# A nanobody against a Sphingomonas BLUF domain-containing protein

A leucine on one of the target's helices stood out at this site, with side chains from the nanobody's framework, CDR2 and CDR3 gathered around it. The target was a BLUF domain-containing protein from Sphingomonas, and the leucine belonged to a hydrophobic patch fringed with arginines.

Target sequence: MVGPIFQLVYISRAVRPFEDAELEELSRVATTSNTRLDITGLLLHDGRRFIQALEGDFAAVDATMARIARDPRHESIAFVERVHVPRRQFGGWAMDTRRVGDTTDTDAFLTDLERTLRDVDDRRLVAAFIGFVMLGRPHLRALRRQSSAARDAGDLPQTICGATSS

Starting nanobody: EVQLVESGGGLVQPGGSLRLSCAASGFTFSDEILAWYRQAPGKGRELVAGIFFDGIAEYADSVKGRFTISRDNAKNTLYLQMNSLRPEDTAVYYCAALLTDEEGPSVYWHWGQGTLVTVSS

Backbone model:
Amino acid sequence: MVGPIFQLVYISRAVRPFEDAELEELSRVATTSNTRLDITGLLLHDGRRFIQALEGDFAAVDATMARIARDPRHESIAFVERVHVPRRQFGGWAMDTRRVGDTTDTDAFLTDLERTLRDVDDRRLVAAFIGFVMLGRPHLRALRRQSSAARDAGDLPQTICGATSS
Amino acid sequence: EVQLVESGGGLVQPGGSLRLSCAASGFTFSDEILAWYRQAPGKGRELVAGIFFDGIAEYADSVKGRFTISRDNAKNTLYLQMNSLRPEDTAVYYCAALLTDEEGPSVYWHWGQGTLVTVSS
């Protein structure tokens, strides 16, 4: 796949939960830097983990990811996607940052997220972002009235996953 | 056709152990997010554990330290090792795969039929 936009998606574990103010500051700093570098992105935080998409020029995204990888506030970084694509697919914001927590109206959250993800070509990436929300929220089952082919049903250690820990 | 078939449930005393298995077919197992959910009588389904396609696992707080989710991509099989079982773990346990439709970003759980775990003296 050849294209002018480098697309990168990763998942990581926060070393401790971010407070709302910390997440807002992270978003503000990321927005400033990404605007300068012509990077767009989407970041979700569920109190335990991050999932983030970054899109832009390869050199800019690569350098930005190197800084993200050195941030001591998270660890256990696992890359989901690193490819060139024909266009930006995760929206047009320099950093669209969202929190999902216990007080979130999760149906509204997922509706907005699905709308944001509708232009993402790789269905694995859609599933990764939606699954990130759904795995942490066991009472969510099926907002998902957009598919007529799906069976609707009916709300953690595991093995150490990878060698990409910081 | 997507199929998920659970096995390994049964009657066990408190403090005991069980290992659940879920044989999967009809999709690319290594590419999908997989989970175990459970449903106790009179309650909705709740997440027990999930595992991303890169092996990163997630657990409900009530089972952390007692349950371990794992996947064997060579055998297309998802596992749940349950230790230190308690009466409140009594439920039907469902294997689930998170699938997308062909037309867009819609995502849904495909469910197995479930396997009953009863924890009782």

That leucine was Leu135, counting sequentially along each chain rather than by an antibody numbering scheme. Every structure and binding effect described here was predicted by computation, and none was measured. Each mutant was made from the best design so far, the baseline, and compared with it.

## Ile33 to Val

The Ile33 to Val mutant was predicted to bind the target better. In CDR1, isoleucine had only grazed the target's Ala127, Ala128, Gly131 and Leu135. Valine settled against Ala127 and Gly131 as the pose shifted, and the binder's Trp109 reached target Pro138, though a salt bridge to target Arg48 was lost. The shorter side chain may have fitted this flat helix face more neatly. Val33 was carried forward.

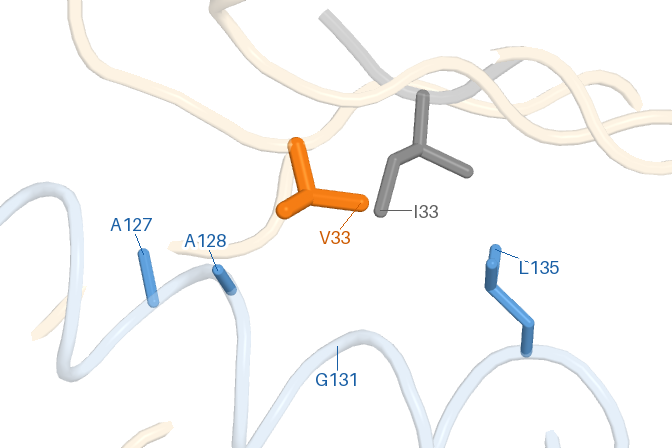
Ile33 to Val near target Ala127, Ala128, Gly131 and Leu135, with the old side chain gray, the new one orange and target residues blue. Only one of the repeated predictions is pictured each time, with dashes for its possible hydrogen bonds; the discussion ignores those that don't recur across predictions.

## Phe53 to Glu

Modelled against the target, Phe53 to Glu showed a large loss in affinity. This CDR2 ring had rested on the target's Val80 and Arg124, and the mutant could not be placed reliably. A nearby arginine might make an acid look attractive, but charge apparently could not replace the ring's broad nonpolar surface.

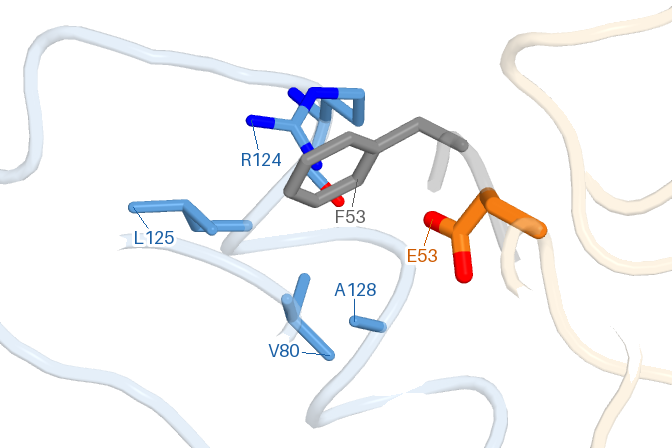
Phe53 to Glu near target Val80, Arg124, Leu125 and Ala128.

## Asp31 to Leu

With Asp31 to Leu, predicted affinity fell below the baseline. The CDR1 aspartate had lain against target Arg124. Leucine kept that contact and added target Val80, but the binder moved, and its Tyr37, Phe52 and Phe53 each gave up contact. Gains elsewhere, including a salt bridge to target Arg48, seemingly did not compensate.

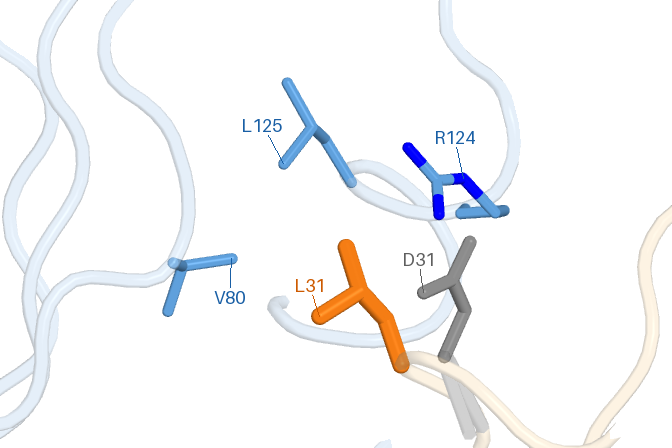
Asp31 to Leu near target Val80, Arg124 and Leu125, with the old binder laid onto the new pose.

## Asp31 to Gln

The computed outcome of Asp31 to Gln was a loss of binding. Glutamine still touched target Arg124 in a shifted pose. Both replacements had removed a negative charge, suggesting that aspartate's attraction to the arginine helped even without a salt bridge.

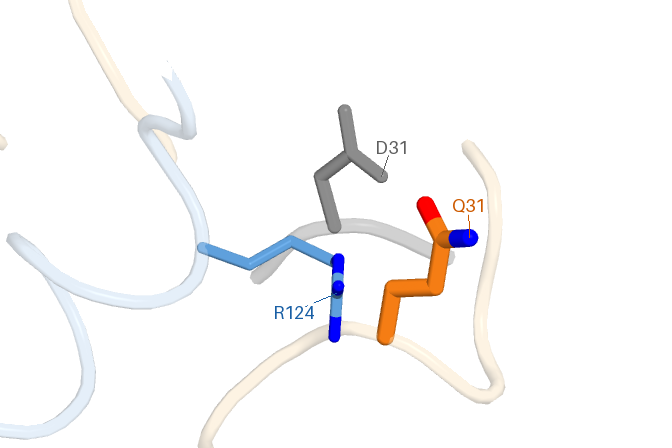
Asp31 to Gln beside target Arg124.

## Val107 to Tyr

The binder bearing Val107 to Tyr far outperformed the baseline in predicted binding. In CDR3, valine had touched target Ile130 while its backbone hydrogen-bonded to target Glu114. Tyrosine preserved both interactions and extended across the helix to Val126 and Ala127. The pose adjusted, and the binder's Ser106 also bonded to Glu114. Covering more nonpolar surface probably drove the gain, and Tyr107 joined the baseline.

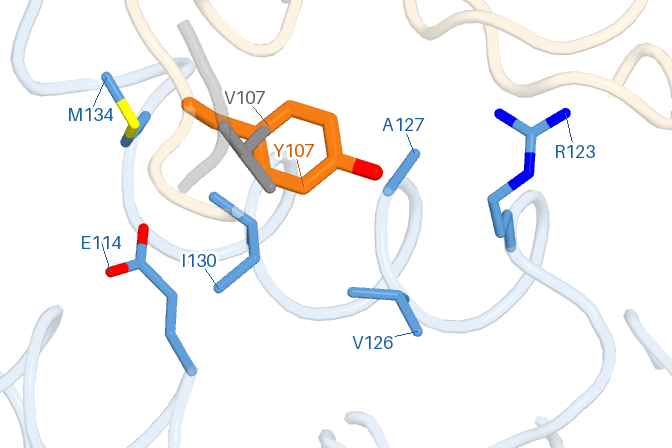
Val107 to Tyr with target Glu114, Val126, Ala127 and Ile130.

## Asp54 to Ser

The Asp54 to Ser mutant was expected to bind better. Either residue at this CDR2 position leaned on target Val80, where a small neutral group may have been easier to accommodate than a charge. Over in CDR3, Tyr108 and His110 picked up the target's Arg145 and Arg144, respectively, though the local contacts did not explain why. Ser54 was kept.

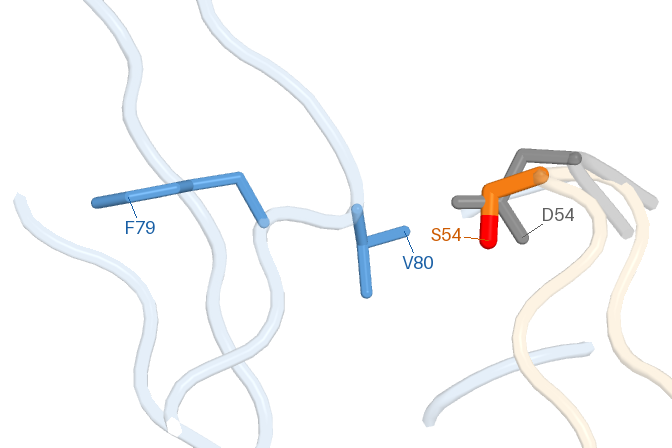
Asp54 to Ser beside target Phe79 and Val80.

## Glu103 to Arg

Glu103 to Arg showed essentially no change in computed affinity. The CDR3 glutamate had met target Ser147, whereas arginine merely brushed target Arg145. The binder's Tyr108 lost its hydrogen bond to Arg145, suggesting that this bond contributed little.

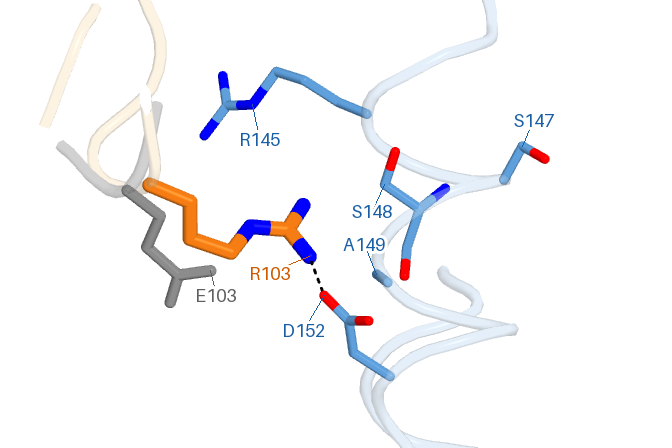
Glu103 to Arg near target Arg145, Ser147 and Ser148.

## Asp101 to Glu

With Asp101 to Glu, the baseline's predicted affinity was retained. Aspartate, in CDR3, had only skimmed the target's Arg144 and Arg145, and glutamate found no lasting partner. The shifted binder also lost the contact from His110 to target Arg144 and the hydrogen bond from Trp111 to target Ala142, without evident cost. Asp101 stayed.

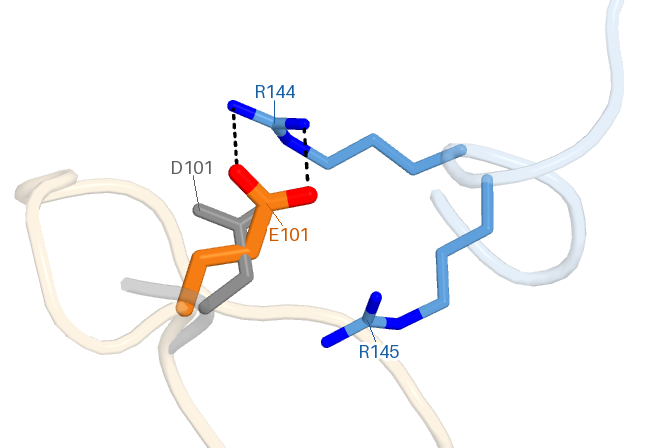
Asp101 to Glu near target Arg144 and Arg145.

## Glu103 to Lys

The modelled outcome of Glu103 to Lys was no real change in binding. Lysine let go of target Ser147, and neighbouring CDR3 residues traded contacts with the target's Arg144 and Arg145 for its Leu143. With both positive replacements tolerated, charge here seemed unimportant.

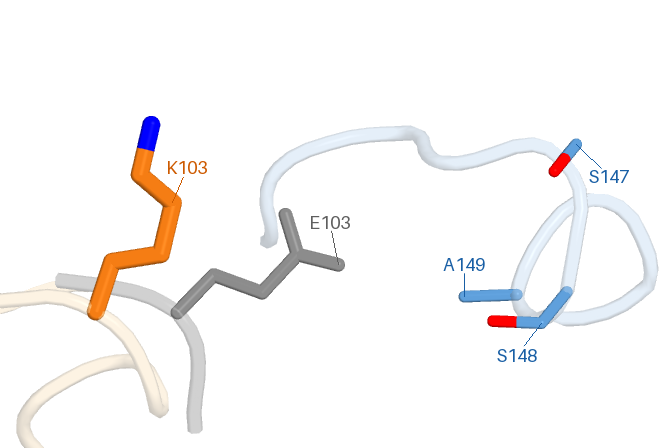
Glu103 to Lys near target Ser147, Ser148 and Ala149.

## Glu102 to Arg

The binder bearing Glu102 to Arg was predicted to perform like the baseline. Neither side chain held on to the target, which probably explained why this CDR3 position accepted a charge reversal despite a shift in pose. The baseline kept Glu102 and Glu103.

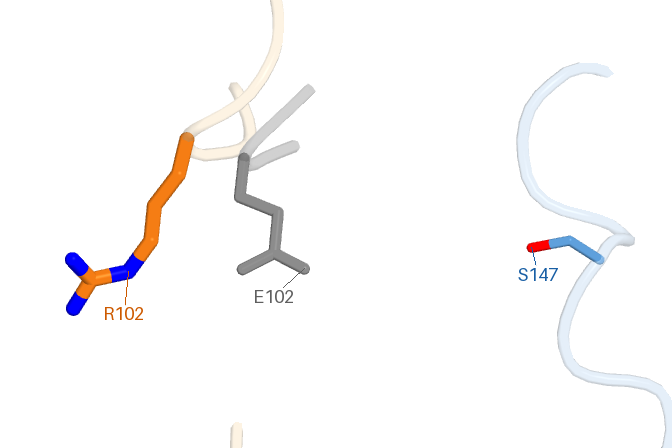
Glu102 to Arg with target Ser147.

## Leu98 to Gln

The Leu98 to Gln mutant was computed to bind about as well. Leucine, early in CDR3, had sat against the target's Ile130 and Met134. Glutamine kept Met134 and reached target Ala127, hydrogen-bonding to its backbone, while the binder's Val33 lost touch with that alanine. Polar groups must shed water to form such bonds, so gains and costs may have cancelled.

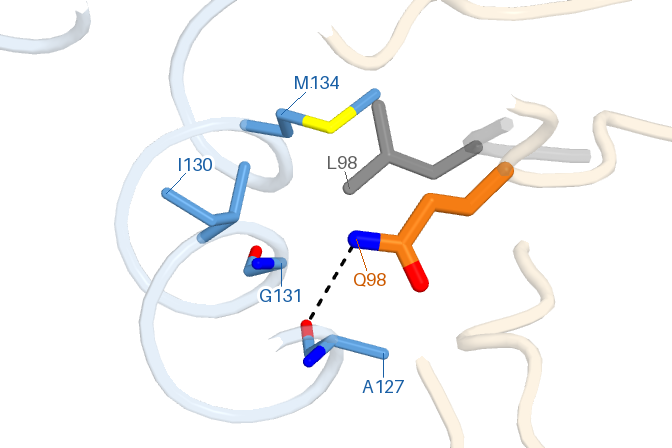
Leu98 to Gln with target Ala127, Ile130, Gly131 and Met134.

## Leu98 to Asn

Modelled against the target, Leu98 to Asn left affinity about the same. The shorter amide touched only target Met134, and the binder's Trp109 gained a hydrogen bond to the backbone of target Arg137. Leucine's contact with Ile130 thus looked replaceable, but neither amide was carried forward.

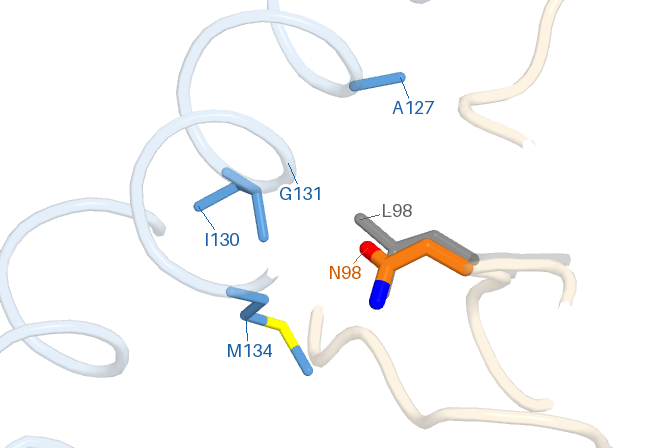
Leu98 to Asn with target Ala127, Ile130, Gly131 and Met134.

## Tyr107 to Ile

With Tyr107 to Ile, predicted affinity diminished. The backbone hydrogen bonds to the target's Glu114 and Arg141 survived, as did contact with its Ile130, but isoleucine missed Val126 and Ala127. The binder's His110 and Trp111 also lost contacts, though those same losses had been harmless earlier. Like valine, isoleucine apparently lacked the ring's reach.

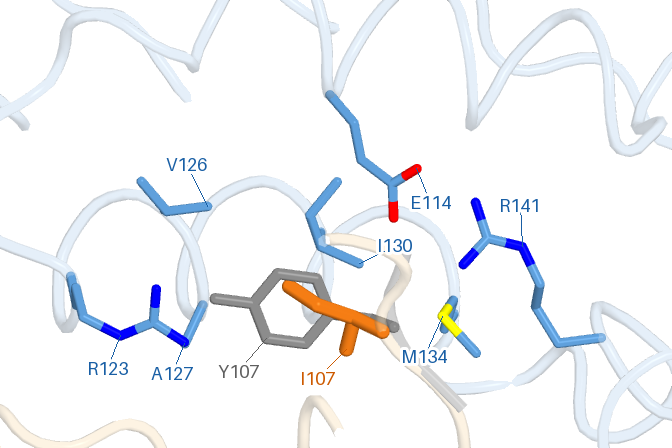
Tyr107 to Ile with target Glu114, Val126, Ala127, Ile130 and Arg141.

## Trp109 to Ile

The predicted outcome of Trp109 to Ile was a loss of binding. This CDR3 tryptophan had spanned the target's Met134, Leu135 and Pro138, with a backbone hydrogen bond to Arg141. Isoleucine retained only Met134. As the pose moved, the binder's Val33 and Phe52 also lost helix contacts, suggesting that the large ring had helped seat the other loops.

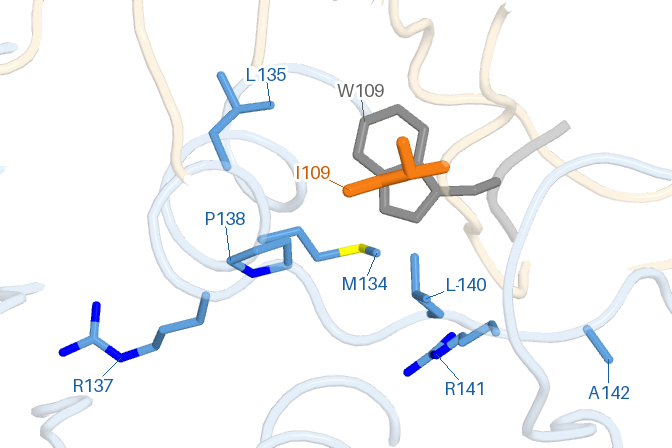
Trp109 to Ile with target Met134, Leu135, Pro138 and Arg141.

## Ile56 to Val

The binder bearing Ile56 to Val roughly matched the baseline in modelled binding. Valine, in CDR2, still covered the target's strand residues Ala78 and Val80, while contacts with the target's loop from Ala142 to Arg145 rearranged. Isoleucine's extra carbon seemed dispensable, but the change was not adopted.

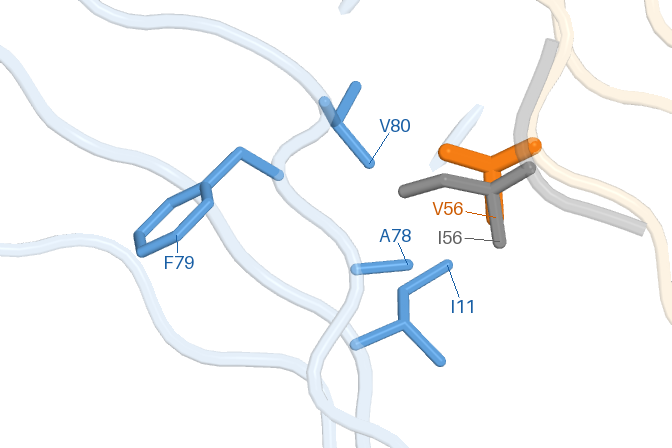
Ile56 to Val near target Ile11, Ala78, Phe79 and Val80.

## Ile33 to Val, Asp54 to Ser and Val107 to Tyr together

The best design overall combined these changes. It was predicted to bind far better than the start, and its interface was modelled with confidence.

Final nanobody: EVQLVESGGGLVQPGGSLRLSCAASGFTFSDEVLAWYRQAPGKGRELVAGIFFSGIAEYADSVKGRFTISRDNAKNTLYLQMNSLRPEDTAVYYCAALLTDEEGPSYYWHWGQGTLVTVSS

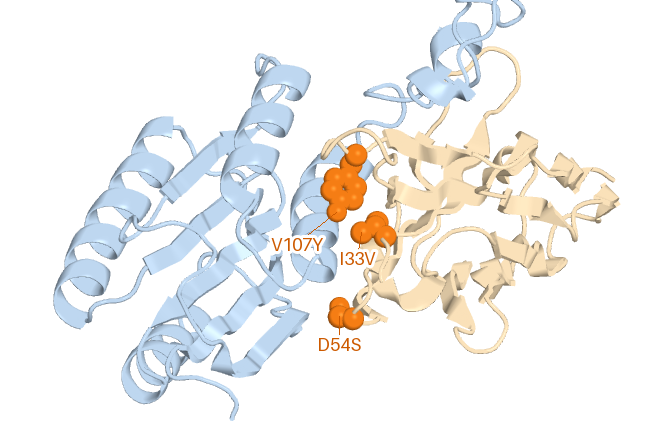
The final complex, with the target pale blue, the binder pale orange and the side chains that differ from the start as orange spheres.

So what did this target want from a binder? Above all, the predictions favored aromatic rings over its hydrophobic surface: Tyr107 across the target's Val126, Ala127 and Ile130, Trp109 over its Met134, Leu135 and Pro138, and Phe53 against its Val80 and Arg124. The binder's Phe52 also lay on Leu135, although it was never varied.

Around those rings, they favored a compact valine at binder position 33, a small neutral serine at 54, and aspartate at 31 beside target Arg124. Binder positions 56, 98 and 101 to 103 tolerated the changes tried. The things to avoid were a glutamate at 53, an uncharged replacement at 31, and a smaller aliphatic side chain in place of the ring at 107 or 109.